A phenylalanine on a loop, just past a helix whose face carries glycines among its leucines and charged side chains, was the most distinctive residue of this site. The target was a bacterial polymerase nucleotidyl transferase domain-containing protein, and the design was a helical minibinder of 69 residues.

Target sequence: MAKARQEIKRIIKRYAIELEKLGIITKKIMIYGSYAKGHPREGSDIDLLVISEDFKGRNLRERLEILGLAAGRVFEPIEARGYTEEEIIDKERGSFLDEIVTNGIAVSL

Starting binder: SELQRMVISLLEELAKNRPEEGKYYFKYVVRRLIPYLSDETVDEIISIFRKYLPPEEAEELVREIREVR

Predicted starting complex, target first:
């Protein structure tokens, strides 16, 4: 059975805490993928876009390591991507990031 | 890197003590890192699986590693 919206919010709150322990204070987290589109299946990834200024100066590999370590500590199927606010503002129209920002669901923390 | 070492250490701890969580952590985290890891580090991951998981499960994960590379 796919996770309910309230459970997803609790998971994301725990994830934000683990990211903070690793030095990433989250400004905004957005849900995308099947959970945002409303048809998640059992075992679906929780697809997250994490926006934080603490990603500045960190390359893709470093970001994946931090995001993945936090996901492992939460023990949830989180598939996350991390960007700075500037990178979100500078996104290309029609890009992957543009779609997430346009169609994703912001999470109140 | 220090973060890479922390990820590998967590994978080993899970494979040893909570193997179902270890396989989960591989699927959702470590697998995405494989393209960025040295051959030596990938061999270390393979060794972890072979040391702590039943042989058939370990070899299944090794095949997945080779498919990503």
């Amino acid at each position: 059975m796919a996770k309910a919206r309230q459970e997803i919010k609790r998971i994301i709150k725990r994830y934000a805490i683990e990211l903070e322990k690793l030095g990433i204070i989250t400004k905004k987290i957005m849900i995308y993928g099947s959970y945002a589109k409303g048809h998640p299946r059992e075992g679906s990834d929780i697809d997250l876009l994490v926006i934080s200024e603490d990603f500045k100066g960190r390359n893709l590999r470093e970001r994946l390591e931090i995001l993945g370590l936090a996901a492992g500590r939460v023990f949830e199927p989180i598939e996350a991507r991390g960007y700075t606010e500037e990178e979100i503002i500078d996104k290309e129209r029609g890009s992957f990031l543009d779609e997430i920002v346009t169609n994703g669901i912001a999470v109140s923390l | 890197s220090e973060l890479q070492r922390m990820v590998i250490s967590l994978l080993e701890e899970l494979a040893k003590n909570r193997p179902e969580e270890g396989k989960y952590y591989f699927k959702y985290v470590v697998r995405r890192l494989i393209p960025y890891l040295s051959d030596e580090t990938v061999d270390e991951i393979i060794s972890i699986f072979r040391k702590y998981l039943p042989p058939e499960e370990a070899e299944e994960l090794v095949r997945e590693i080779r498919e990503v590379r």

Every structure and outcome here reflects a computed view of the interface, and none was measured in a lab. Each step mutated the binder's parent sequence, meaning the best design up to that point, and was compared with it.

Step 1, leucine 3 to phenylalanine in the binder's first helix, ranked lower. Neither the starting design nor the variant could be placed reliably on the target, so no contact explained why the aromatic ring fared worse. Leu3 stayed.

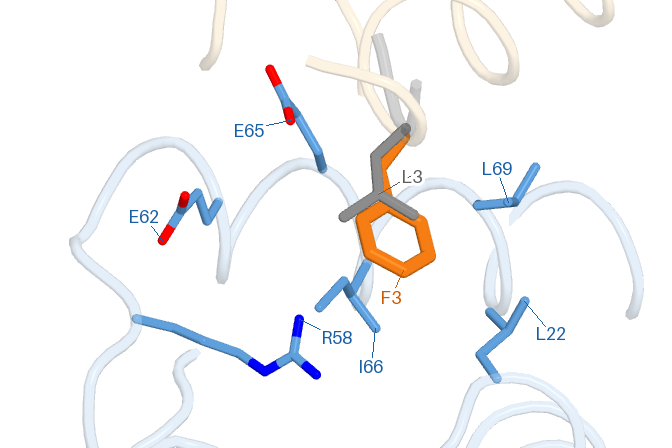
Leucine 3 to phenylalanine, with the old side chain gray, the new one orange and target residues, including Glu65, Ile66 and Leu69, blue. These views use one predicted model apiece and draw its polar contacts as dashes; the text goes by what most predictions agree on, which may be fewer bonds.

Step 2 combined glutamine 4 to tyrosine in the first helix with leucine 33 to glutamine in the second, and was predicted to weaken binding. The binding geometry remained uncertain. Making a hydrophobic position polar may have cost packing, but the effects could not be separated, and both mutations were dropped.

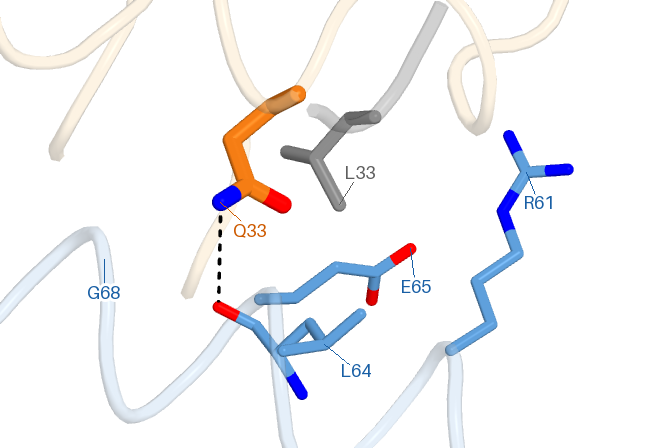
Leucine 33 to glutamine, with target Arg61, Leu64, Glu65 and Gly68.

Step 3, leucine 14 to phenylalanine in the first helix, was predicted to improve binding and was kept. The binder now took a well-defined position, with the new ring against target Gly72 and Phe75. Glycine leaves room on a helix surface, and a flat ring plausibly covered that space while meeting its aromatic neighbor.

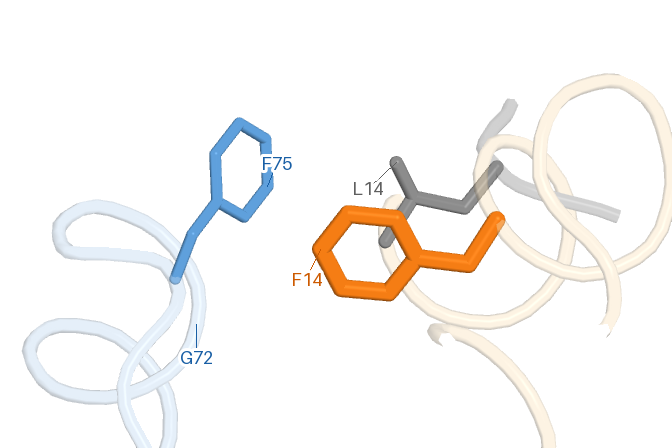
Leucine 14 to phenylalanine, with target Gly72 and Phe75.

In step 4, arginine 32 to glutamate in the second helix ranked lower and was discarded. The arginine had rested against target Leu64 and hydrogen-bonded to the backbone of Ala80, whereas the variant had no dependable placement. Glutamate is shorter, cannot donate such a bond, and may have been repelled by the target's nearby Glu79.

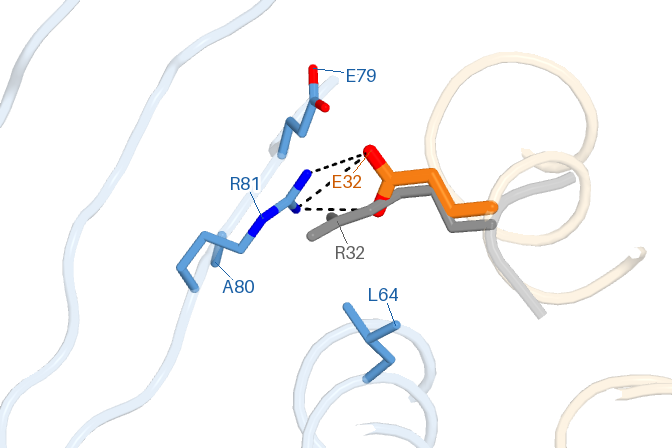
Arginine 32 to glutamate, with target Leu64, Glu79, Ala80 and Arg81.

Step 5, lysine 23 to tyrosine in the second helix, was predicted to impair binding severely. The lysine had made no consistent contact with the target, yet without it the binder's position became uncertain. The contacts did not account for this, and Lys23 remained.

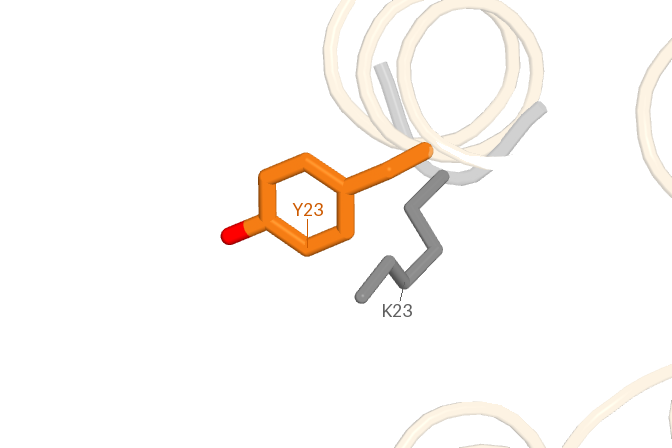
Lysine 23 to tyrosine, overlaid on the parent's pose, with no target residue near enough to draw.

Step 6 changed the next residue, tyrosine 24 to phenylalanine, and ranked lower. The tyrosine had no persistent partner, while the phenylalanine lay against target Phe75 and Pro77. Why removing the hydroxyl hurt was unclear, but new hydrophobic contact alone did not make a better design. Tyr24 was retained.

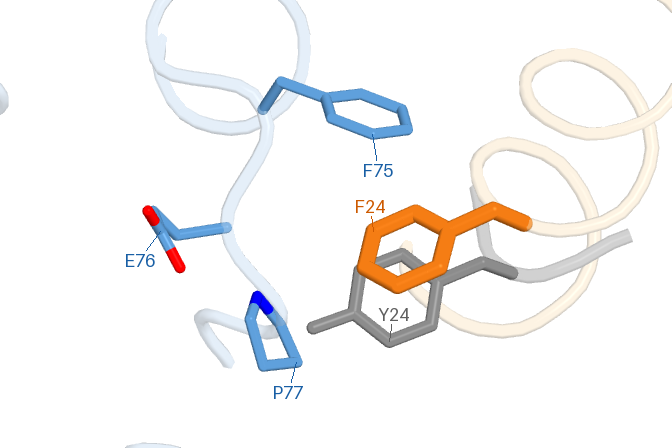
Tyrosine 24 to phenylalanine, with target Phe75, Glu76 and Pro77.

Step 7, leucine 3 to glutamine, was predicted to weaken binding and was set aside. Leucine had touched target Glu65 and Ile66, and glutamine kept only Ile66. Some contacts appeared elsewhere, but binder Phe14 and Tyr25 lost target Gly72 and Gly68, respectively. Taken with step 1, this suggested that position 3 suited a medium aliphatic side chain better than an amide or a ring.

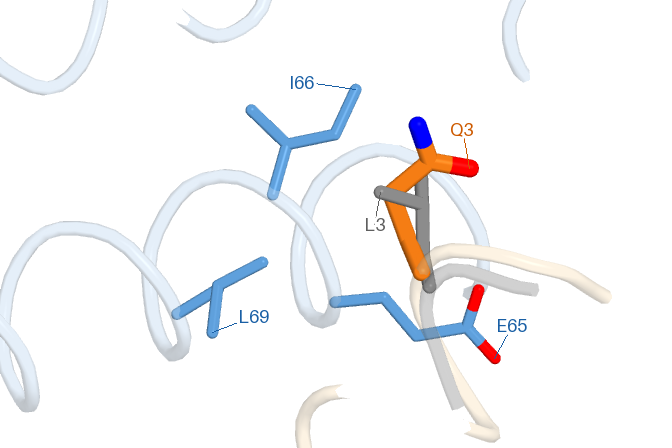
Leucine 3 to glutamine, with target Glu65, Ile66 and Leu69.

In step 8, methionine 6 to isoleucine in the first helix ranked far lower and was rejected. Methionine had leaned on target Leu69, and the variant gave no trustworthy arrangement. Isoleucine is also hydrophobic, but it branches next to the backbone and may not have fitted the same space.

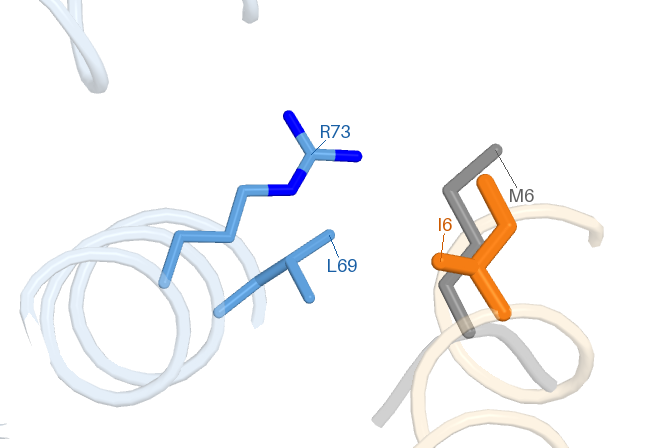
Methionine 6 to isoleucine, with target Leu69 and Arg73.

Step 9, methionine 6 to tyrosine, was predicted to impair binding. The contact with target Leu69 again gave way to an uncertain complex. A rigid, bulky ring was perhaps a poor substitute for a flexible chain, and the parent sequence stood.

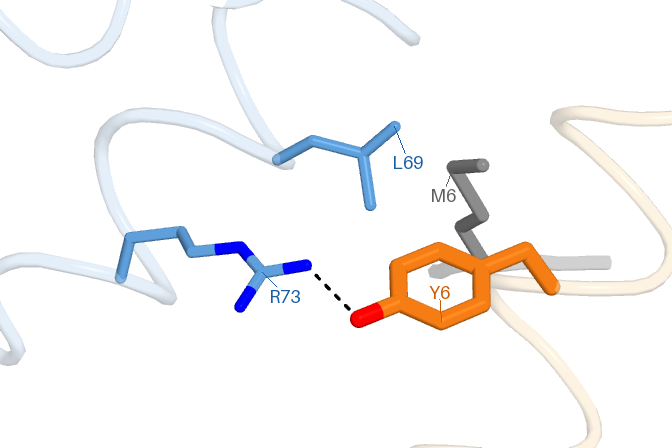
Methionine 6 to tyrosine, with target Leu69 and Arg73.

Step 10, leucine 37 to tyrosine in the loop after the second helix, was predicted to strengthen binding greatly and entered the parent sequence. Leucine had not engaged the target steadily. Tyrosine lay against target Arg61 and Glu65 and hydrogen-bonded to the latter. It probably suited these long, charged residues because a ring can cover their carbon stems while a hydroxyl meets a polar tip. Binder Leu3 also reached target Glu62, Val7 reached target Glu65, and Gln4 bonded to target Arg61. These gains apparently outweighed the loss of hydrogen bonds from binder Ser1 and Tyr25, and of Phe14's contact with target Gly72.

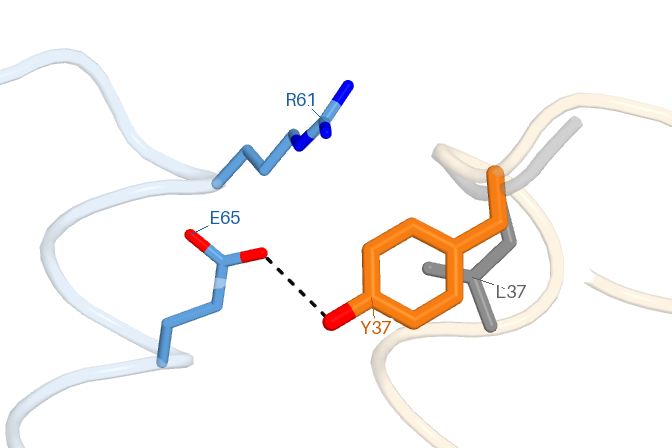
Leucine 37 to tyrosine, with target Arg61 and Glu65.

Step 11, methionine 6 to leucine, ranked lower. Leucine preserved the contact with target Leu69, and binder Phe14 regained target Gly72, so the contacts offered no clear cause. Across the substitutions at this position, the likeliest reading was a preference for methionine's slender, unbranched shape. Met6 stayed.

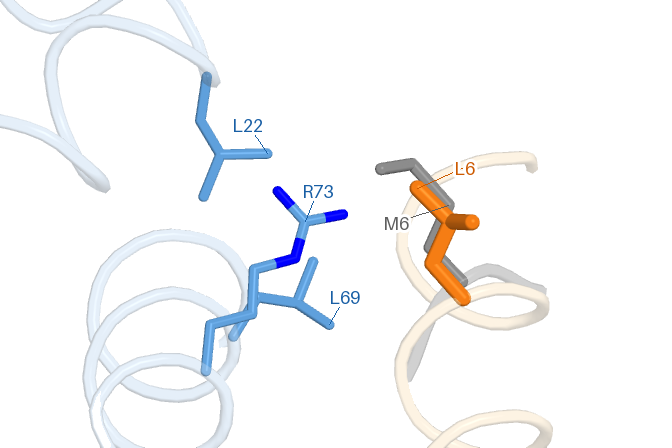
Methionine 6 to leucine, with target Leu22, Leu69 and Arg73.

Step 12 paired glutamine 4 to lysine with glutamate 21 to isoleucine and ranked about level, so neither was adopted. Lysine gave up the hydrogen bond to target Arg61 and only grazed Glu65, and the backbone of binder Tyr36 also lost its bond to that arginine. In the second helix, isoleucine met target Phe75 as glutamate had. Either both mutations were tolerated or their effects cancelled.

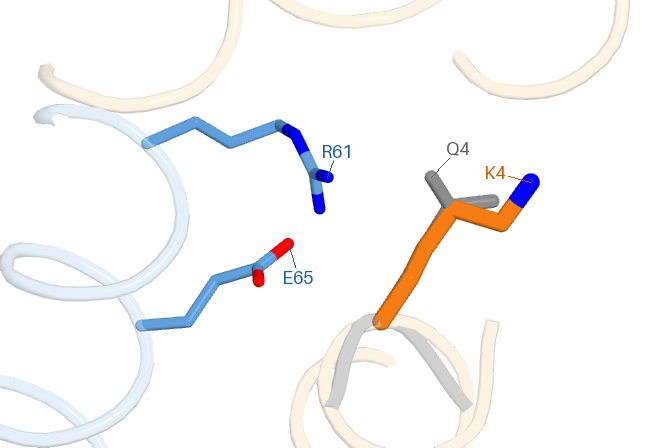
Glutamine 4 to lysine, with target Arg61 and Glu65.

Step 13, tyrosine 36 to leucine together with serine 38 to proline, was predicted to improve binding, and both were carried forward. At the end of the second helix, leucine still touched target Leu60 and Arg61 but lost Leu64 and the backbone hydrogen bond to Arg61. Binder Gln4 lost its bond too. In the loop, proline just brushed target Arg61, where serine had made no lasting contact. Proline may have stiffened the loop, or leucine may have suited the helix, but neither was tested alone.

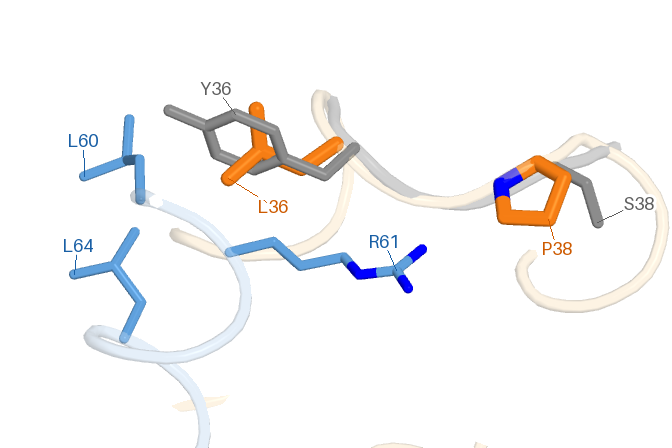
Tyrosine 36 to leucine and serine 38 to proline, with target Leu60, Arg61 and Leu64.

In step 14, valine 29 to leucine in the second helix ranked higher and was kept. Valine had touched target Gly68, while leucine had no regular target partner. Around it, binder Leu10 shifted from target Gly72 to Leu69, Phe14 recovered target Gly72, and Arg18 reached target Phe75. Binder Tyr24 and Tyr28 lost target Phe75 and Asp45, respectively. The benefit was probably indirect, through leucine's greater helix propensity or altered packing between the binder's helices.

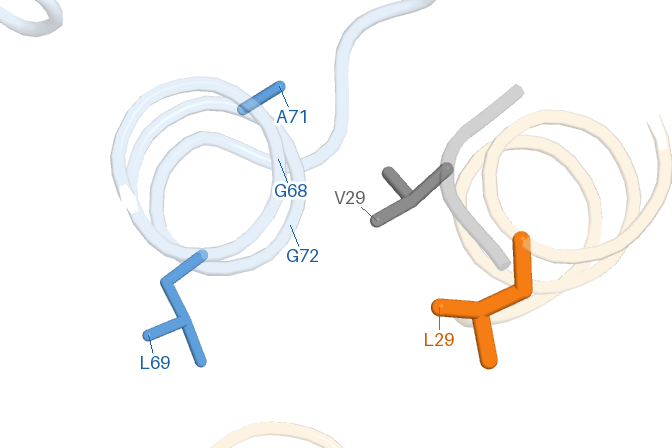
Valine 29 to leucine, with target Gly68, Leu69, Ala71 and Gly72.

Step 15, valine 7 to asparagine in the first helix, was predicted to weaken binding and was dropped. Valine had sat against target Glu65 and Leu69. Asparagine kept Leu69 and hydrogen-bonded to the Glu65 backbone. That bond presumably did not repay the cost of drawing an amide out of water, and asparagine is also a poor helix former.

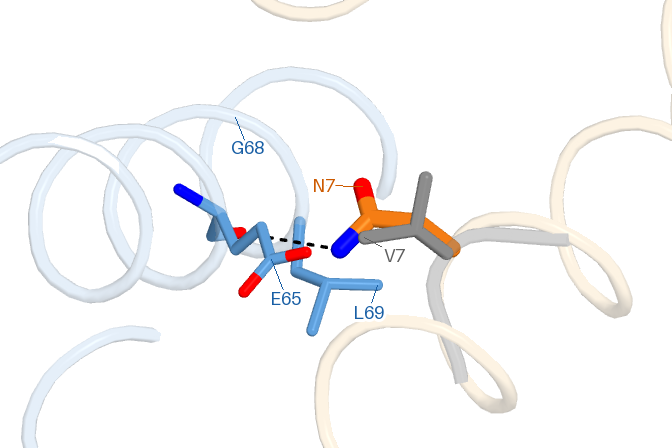
Valine 7 to asparagine, with target Glu65, Gly68 and Leu69.

Step 16, glutamate 21 to tyrosine, left the ranking essentially unchanged, and Glu21 stayed. Both side chains touched target Phe75. Binder Arg18 lost its contact with that ring, while Leu10 regained target Gly72. As in step 12, a more hydrophobic residue here brought no evident advantage.

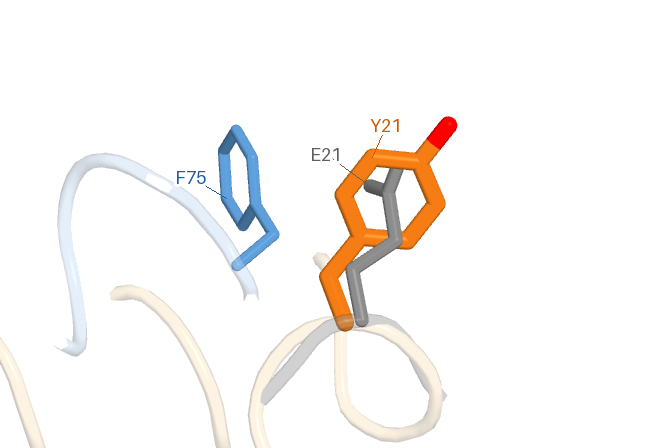
Glutamate 21 to tyrosine, with target Phe75.

The best design overall came from step 14 and ranked far higher than the start, with a confidently predicted interface. It differed from the start by carrying Phe14, Leu29, Leu36, Tyr37 and Pro38.

Final binder: SELQRMVISLLEEFAKNRPEEGKYYFKYLVRRLIPLYPDETVDEIISIFRKYLPPEEAEELVREIREVR

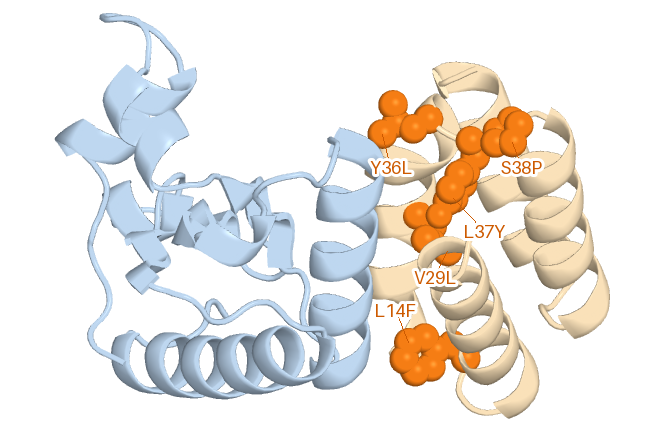
The whole final complex, with the target pale blue, the binder pale orange and side chains that differ from the start as orange spheres.

Overall, the predictions favored a binder that covered the target helix from Leu60 to Gly72 and reached Phe75 beyond it. In the binder's first helix, that meant nonpolar Leu3, Met6, Val7 and Leu10 along target Glu65, Ile66 and Leu69. The target's Gly68 and Gly72 were covered by aromatic rings, from binder Phe14, Tyr25 and Tyr28, with Phe14 also meeting target Phe75 and Tyr28 bonding to the target backbone. At the other end, the predictions favored tyrosine at position 37 against target Arg61 and Glu65, flanked by the Leu36 and Pro38 pair, with Leu33 on target Leu64 and Glu65 and Leu29 apparently helping indirectly. Binder Arg31 and Arg32 supplied salt bridges to target Asp45 and Glu79, respectively, although Arg32 also lay near the like charge of target Arg81.

The predictions disfavored amides at binder positions 3 and 7, phenylalanine at 3, branched or aromatic replacements for Met6, and an acid at 32. They also preferred Lys23 to tyrosine and Tyr24 to phenylalanine, for reasons the contacts did not reveal, while position 21 appeared tolerant.